Redesigning a minibinder for a Pichia kudriavzevii HPt domain

The target was an HPt domain-containing protein from Pichia kudriavzevii.

Target sequence: MSVTQETLENSKLINWTIFQEILLMDEDEEGFAFSLIETFVEQAKDTFTKIEELLGDNNGDTEDNLRQLSQLGHYLKGSAAALGLQMVQNECERIQNYGKKESVAYEDDPLVANANTPQDWLRCCSSAFQQAKIYFEESRQLLSGYFRAPL

Starting minibinder: MERSVIIVKFSDRRKRRLFARFISILQDLDRRDDGDIDPFFARFGDKGIVLVVVPAEKKDEVLRLLRQ

The predicted pose of the binder on its target:
Amino acid sequence: MSVTQETLENSKLINWTIFQEILLMDEDEEGFAFSLIETFVEQAKDTFTKIEELLGDNNGDTEDNLRQLSQLGHYLKGSAAALGLQMVQNECERIQNYGKKESVAYEDDPLVANANTPQDWLRCCSSAFQQAKIYFEESRQLLSGYFRAPL
Amino acid sequence: MERSVIIVKFSDRRKRRLFARFISILQDLDRRDDGDIDPFFARFGDKGIVLVVVPAEKKDEVLRLLRQ
Repeated sequence: MSVTQETLENSKLINWTIFQEILLMDEDEEGFAFSLIETFVEQAKDTFTKIEELLGDNNGDTEDNLRQLSQLGHYLKGSAAALGLQMVQNECERIQNYGKKESVAYEDDPLVANANTPQDWLRCCSSAFQQAKIYFEESRQLLSGYFRAPL
Repeated sequence: MERSVIIVKFSDRRKRRLFARFISILQDLDRRDDGDIDPFFARFGDKGIVLVVVPAEKKDEVLRLLRQ
């Protein structure tokens, strides 16, 4: 399927206002936008591995694991926001907030509304993380199509 | 709320200390300003790249701090 600028402008995955600022830099430096996205894809995959390890750490300190999940969520949220990957950004913000046991913006989700124990918050993080991975893959495929090159 | 992007390029590795100071300033701002800024650190060739998304009304203030 052909991915054009119009496709990106209309996609829920992309904040076009932010993303177009990065594309404009290609006028001065060929390959700039693609290279930044490659960096993000690599960093995100490394961070996903760390998140998976924390979520699967059944013998660890759950409170400390939630704190680390919040830090990793914050990191990915910032990186995604800077590139205009808004659906990834939103799910990473959920991970950040759930790792801090914060629910105010998400109380219409029964999983979040009923979260009480540290294990409940880990489940919230896990749910947001699965959704973040889905949006990440969709964004990666969309941008690979746009640049006509593998990400 | 309207957002704006600041892109800063460090053209060689000889300015590594300036790049590190820039990162430190942004991390401090991220902590102090309720997390309204979103930094991303990358490389492009031999250049260090920093992207920062800020509320549009804070752009001049952030640029001023980064010029120091």

All structures and binding changes described here were predicted by computer, and none was measured in the lab.

The first mutant made two substitutions in the binder's first strand, V5→L and K9→F. V5 had rested against target I18 and E21, and K9 had formed a salt bridge with target E29. The result was a predicted gain, and this became the baseline. L5 reached further, adding target I22 and A82, while F9 lay against M25 and F32. Covering more nonpolar surface probably helped, though neither substitution could be credited alone.

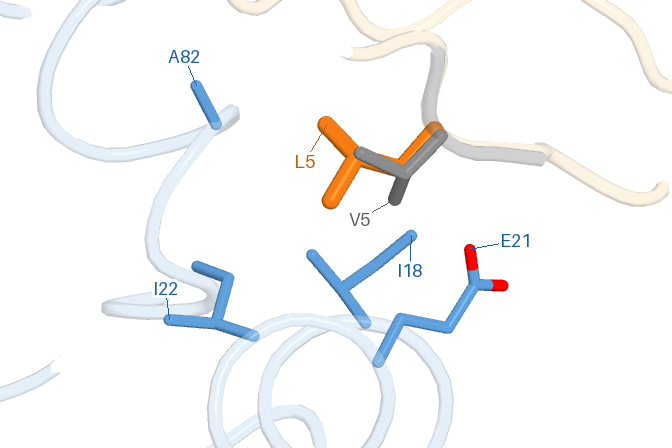
V5→L near target I18, E21, I22 and A82, with the old side chain in gray, the new one in orange and target residues in blue. Here and below, any dashes link polar atoms that lie close in one sampled model; a bond that most other predictions lack is treated as absent in the text.

Next came D38→E and F44→L on the second strand. D38 had contacted target H74, K77 and G78, including a salt bridge to K77, and F44 had covered target E29, G31, F32 and S35. Predicted binding was essentially unchanged, so the baseline stayed. E38 touched only H74, and L44 kept E29 and F32. The lost contacts were apparently dispensable, or were offset by small gains elsewhere.

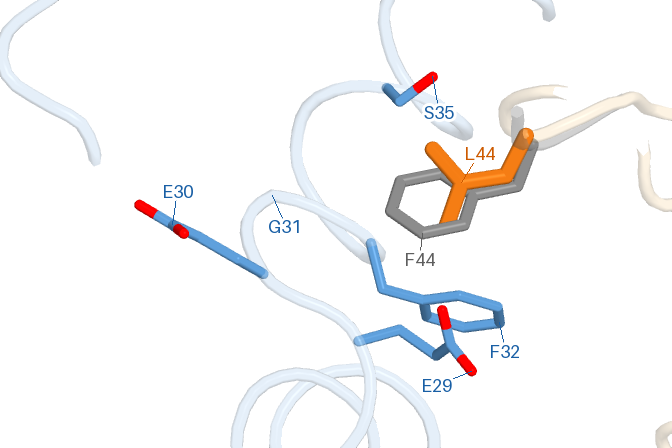
F44→L beside target E29, E30, G31, F32 and S35.

K47→R and V53→L altered the third strand, where K47 had made no consistent contact and V53 had touched target A81. The calculation favored this mutant, and both substitutions were carried forward. R47 formed a salt bridge with target E29, and L53 spanned I18 and A81. Either arginine's reach toward the acid or leucine's extra nonpolar bulk could have accounted for the gain.

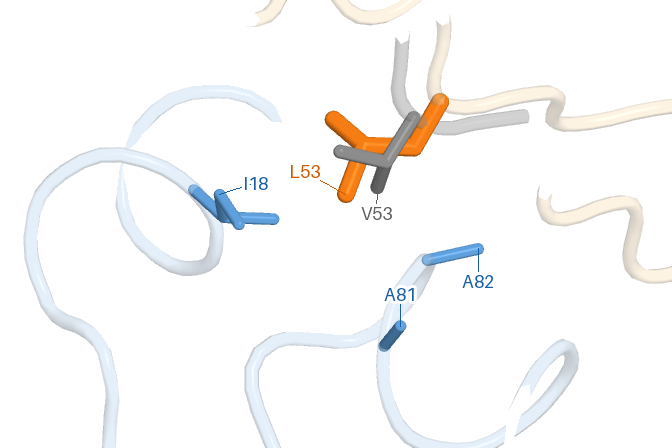
V53→L with target I18, A81 and A82.

F40→W was then paired with L53→F. F40 had nestled among target L36, T39, F40, S79 and L83, and L53 had lain against target I18 and A81. The mutant ranked far worse and was dropped. It could not be placed reliably on the target, so its contacts were uncertain. One or both of the bulkier side chains may have outgrown the available space.

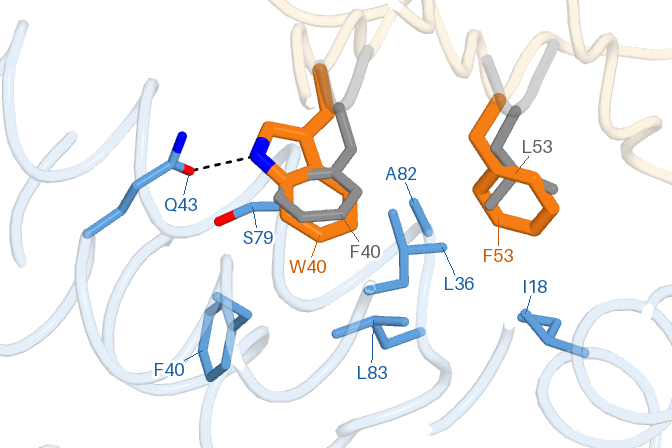
F40→W and L53→F among target I18, L36, F40, Q43, S79, A82 and L83.

Another mutant combined F9→W with L53→E, replacing the ring that touched target M25, E29 and F32 and the leucine beside target I18 and A81. Predicted binding was much weaker. The binder settled into a different position, with W9 against target I22, M25 and F32, and E53 making no lasting contact. A charge next to nonpolar residues was a plausible cause, but the larger ring could also have displaced the binder.

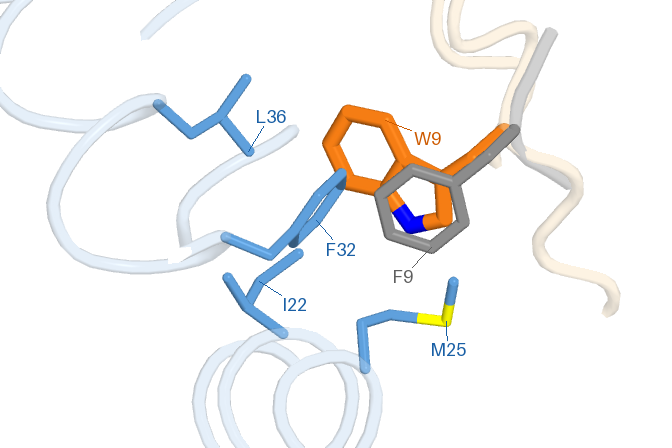
F9→W near target I22, M25, F32 and L36, with the old binder overlaid on the new pose.

In L5→D with F40→I, the outgoing leucine had touched target E21 and I22, and the phenylalanine had occupied the pocket around target L36 and L83. This gave a large predicted loss, and no trustworthy binding arrangement emerged. Aspartate would have put a negative charge near E21, while isoleucine may have filled the pocket less well than a flat ring.

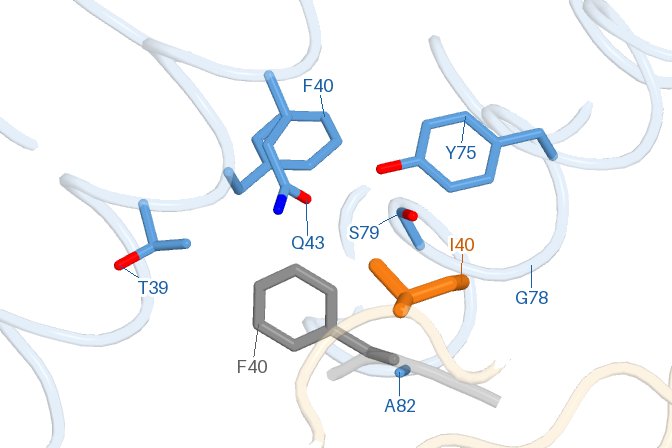
F40→I with target T39, F40, Q43, Y75, G78, S79 and A82.

R43→E and I49→L followed. R43 had only grazed target S35 and T39, whereas I49 had leaned on target F32 and L36. The mutant ranked level with the baseline and was not kept. Both new residues repeated their predecessors' contacts. Position 43 seemed peripheral enough to tolerate a charge reversal, and leucine offered much the same chemistry as isoleucine.

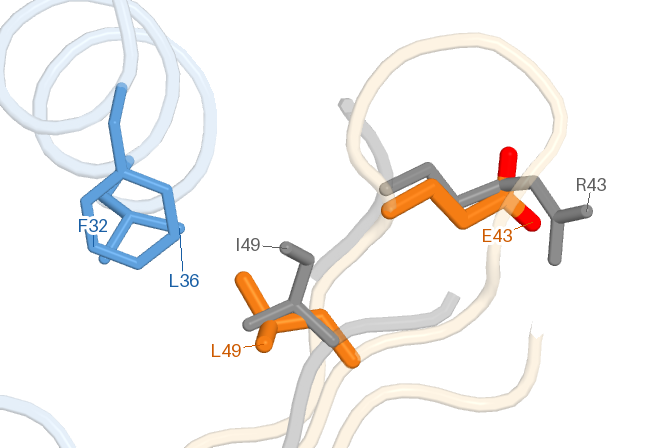
I49→L and R43→E, with target F32 and L36.

D38→E returned, this time with F44→S. D38 had paired with target K77 and touched G78 and A81, while F44 had lain across target E29, G31, F32 and S35. This mutant was predicted to bind worse. E38 shifted to target H74, Y75 and G78, and S44 offered just a hydrogen bond to E29. Because D38→E had been tolerated alongside leucine at 44, albeit on an earlier baseline, the small serine was the likelier cause.

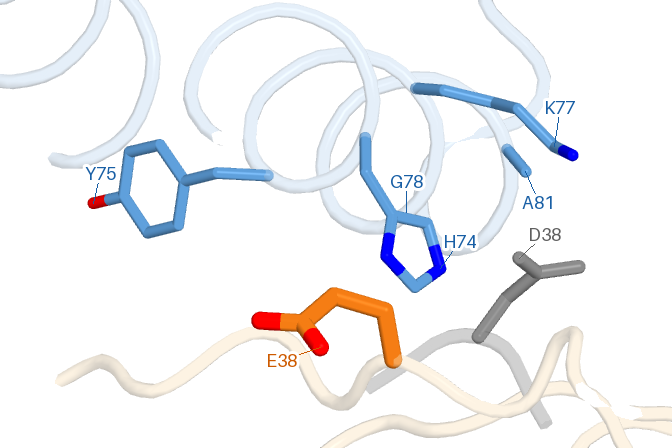
D38→E near target H74, Y75, K77, G78 and A81.

The next mutant carried F44→Y and I49→V. Both original residues had touched target F32, with F44 also covering E29, G31 and S35, and I49 reaching L36. It ranked better and became the baseline. Y44 lay against target E29, E30 and F32 and hydrogen-bonded to the backbone of E30, while V49 retained only F32. Tyrosine plausibly suited this spot by combining a ring for F32 with a hydroxyl for the polar loop, although valine may have contributed.

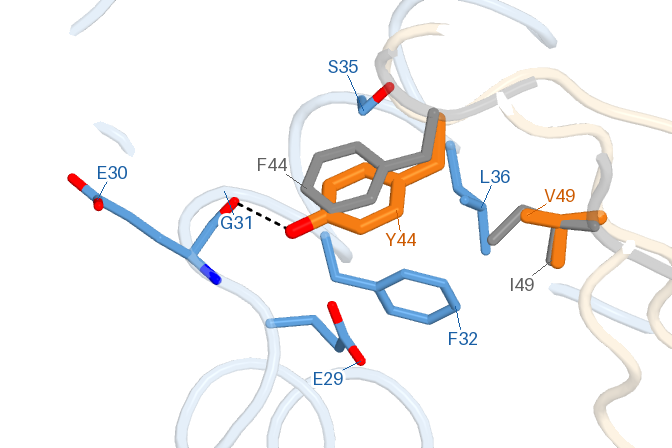
F44→Y and I49→V with target E29, E30, G31, F32, S35 and L36.

V49→M and L51→I changed neighboring side chains on the third strand. V49 had contacted target F32, and L51 had contacted target I22, L36 and A82. The calculation strongly disfavored the pair. M49 added L36, but I51 lost I22 and A82. These modest shifts did not readily explain so large a drop, though a poor fit of either side chain was possible.

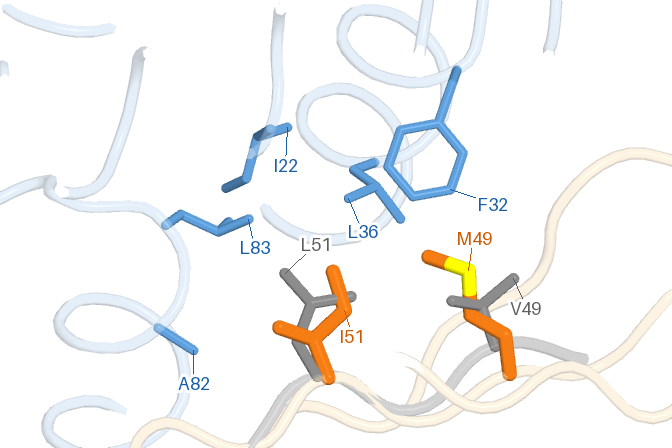
V49→M and L51→I near target I22, F32, L36, A82 and L83.

F40→E and L51→F replaced two residues that shared target L36, with F40 also reaching T39, F40, S79 and L83, and L51 reaching I22 and A82. Predicted binding fell sharply, and the binder's position became uncertain. Burying glutamate in a largely nonpolar pocket would be costly, and a ring at 51 may have added crowding.

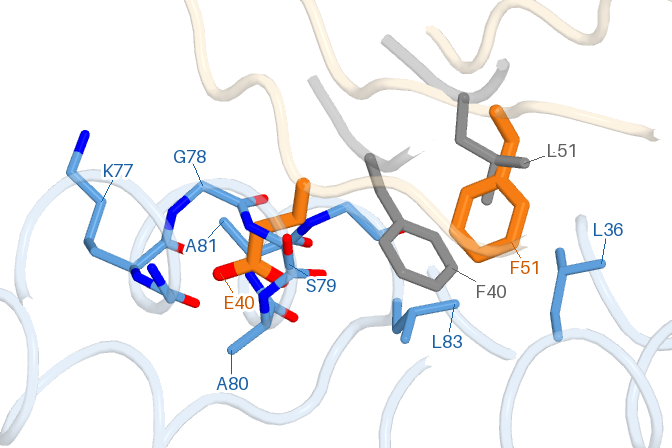
F40→E and L51→F overlaid on the earlier design's pose, with target L36, L76 through A82, and L83.

F9→K restored the starting lysine and came with P39→N. F9 had touched target M25, E29 and F32, while P39 had merely brushed target G78 and S79. There was no appreciable predicted change, and the baseline stood. K9 kept the ring's partners and formed a salt bridge with E29, and N39 remained marginal. Lysine's long carbon chain apparently could stand in for the ring, hinting that L5 had mattered more in the first mutant.

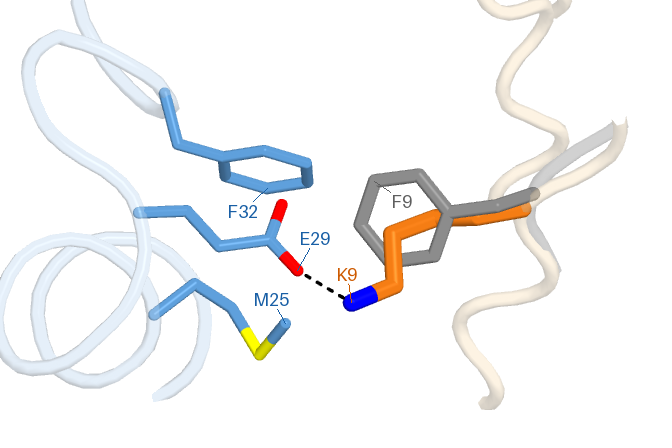
F9→K beside target M25, E29 and F32.

Three substitutions then arrived together: S4→T, D38→H and L51→V. S4 had had no regular partner, D38 had paired with target K77 and touched G78 and A81, and L51 had met target I22, L36 and A82. Predicted binding was stronger, so all three entered the baseline. T4 skimmed target E21, H38 lay on G78 and A81 without the salt bridge, and V51 kept only L36. The contacts did not explain the gain well, though histidine's flat ring may have suited the small target residues beneath it. Valine also lost the same partners as isoleucine had, so that loss alone was unlikely to explain the earlier drop.

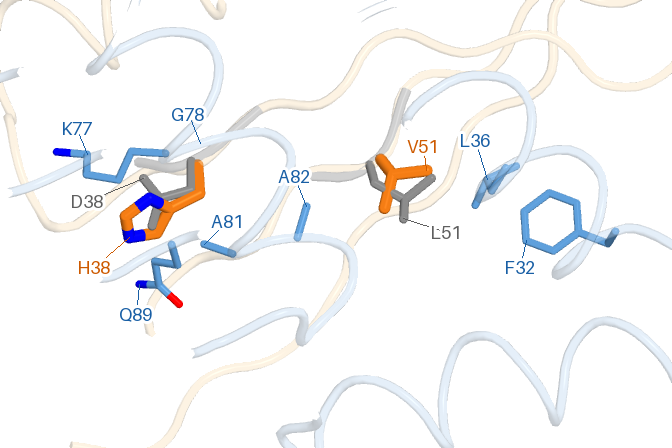
D38→H and L51→V with target F32, L36, K77, G78, A81, A82 and Q89.

L5→E was tried with H38→K. L5 had been lodged against target I18, E21, I22 and A82, and H38 against target G78 and A81. The mutant was predicted to bind far worse, and no dependable complex was obtained. Glutamate would have faced nonpolar residues and the like-charged E21, echoing the earlier aspartate, while lysine might have been repelled by target K77.

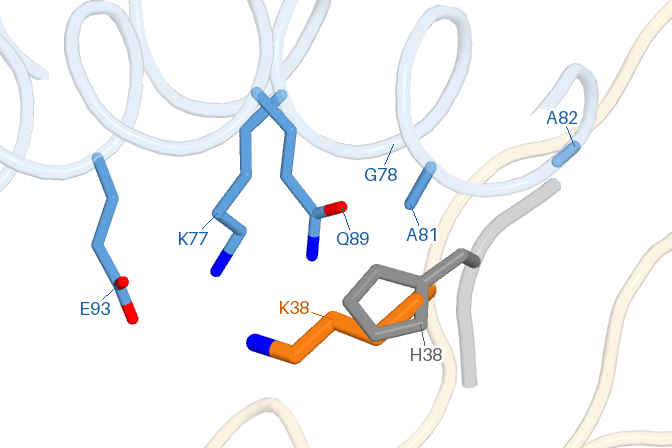
H38→K overlaid on the earlier design's pose, near target K77, G78, A81, A82, Q89 and E93.

D34→Y and Y44→N came next. From a binder loop, D34 had formed salt bridges with target K77 and K100 and a hydrogen bond with Q96. Y44 had hydrogen-bonded to target E29 and the E30 backbone while resting on F32. A large predicted loss followed. Y34 found no stable partner, and N44 kept only F32. Losing the acid, the tyrosine's hold on the loop, or both could have been responsible.

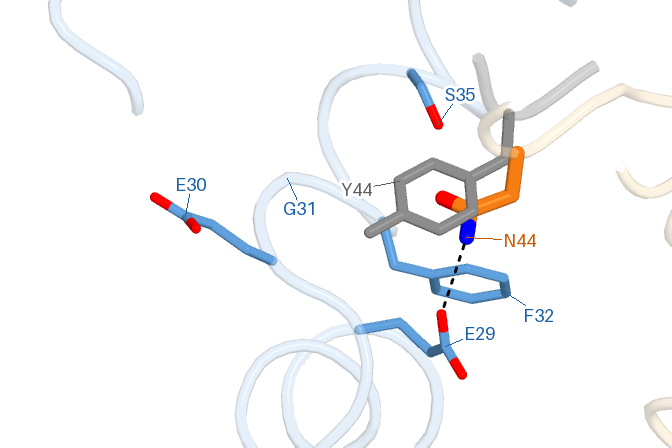
Y44→N with target E29, E30, G31, F32 and S35.

R3→M and L26→I involved an arginine that had only faintly contacted target E21 and a helix leucine with no persistent target contact. The calculation was indifferent to the pair, and the baseline was retained. Neither new residue engaged the target, suggesting that both positions lay outside the working interface.

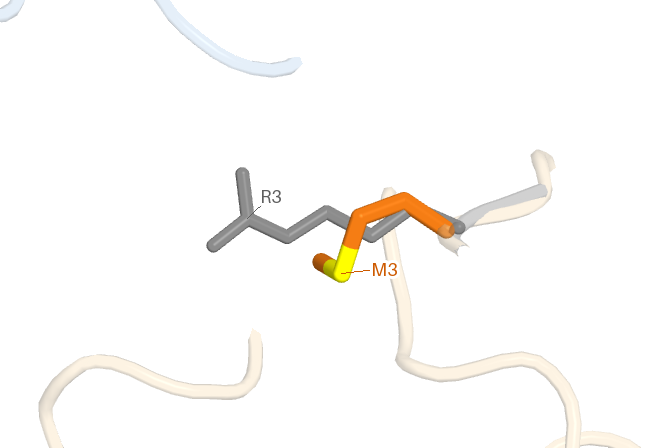
R3→M, with no target residue close enough to be drawn.

The best design was therefore the mutant that introduced T4, H38 and V51, on top of L5, F9, Y44, R47, V49 and L53. It was predicted to bind far better than the starting minibinder, with a confidently modelled interface.

Final sequence: MERTLIIVFFSDRRKRRLFARFISILQDLDRRDDGDIHPFFARYGDRGVVVVLVPAEKKDEVLRLLRQ

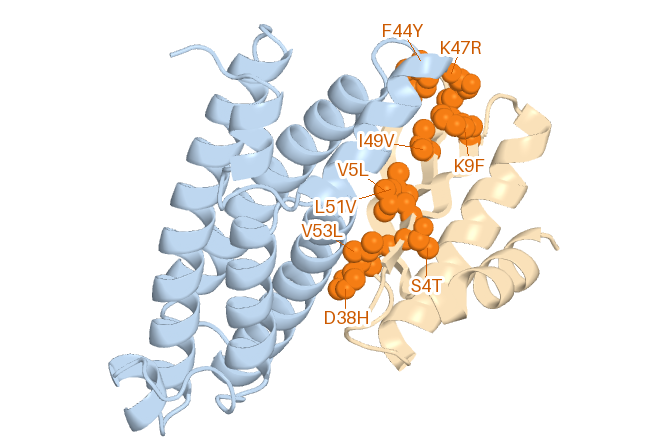
The final complex, with the target in pale blue, the binder in pale orange and side chains that differ from the start as orange spheres.

The predictions favored a nonpolar sheet face laid against the target's helices. At its center, binder F40 sat among target L36, T39, F40, S79 and L83, and every mutant that replaced it ranked far worse. Leucines at binder positions 5 and 53 covered the patch around target I18, I22, A81 and A82. Valines at 49 and 51 sufficed against target F32 and L36, with I7 and either phenylalanine or lysine at 9 covering M25 and F32.

Around the rim, the favored binder residues were tyrosine at 44 for the target's E29–E30 loop, arginine at 47 for E29, histidine at 38 over G78 and A81, and aspartate at 34 for K77 and K100. Backbone hydrogen bonds from binder F41 and R43 to target Q43 and T39 accompanied them.

The calculation argued against acids at binder positions 5, 40 and 53, bulkier rings at 9, 40, 51 and 53, the pairing of M49 with I51, small polar residues at 44, and giving up D34. Since substitutions always came in groups, these preferences were inferences from combinations rather than isolated effects.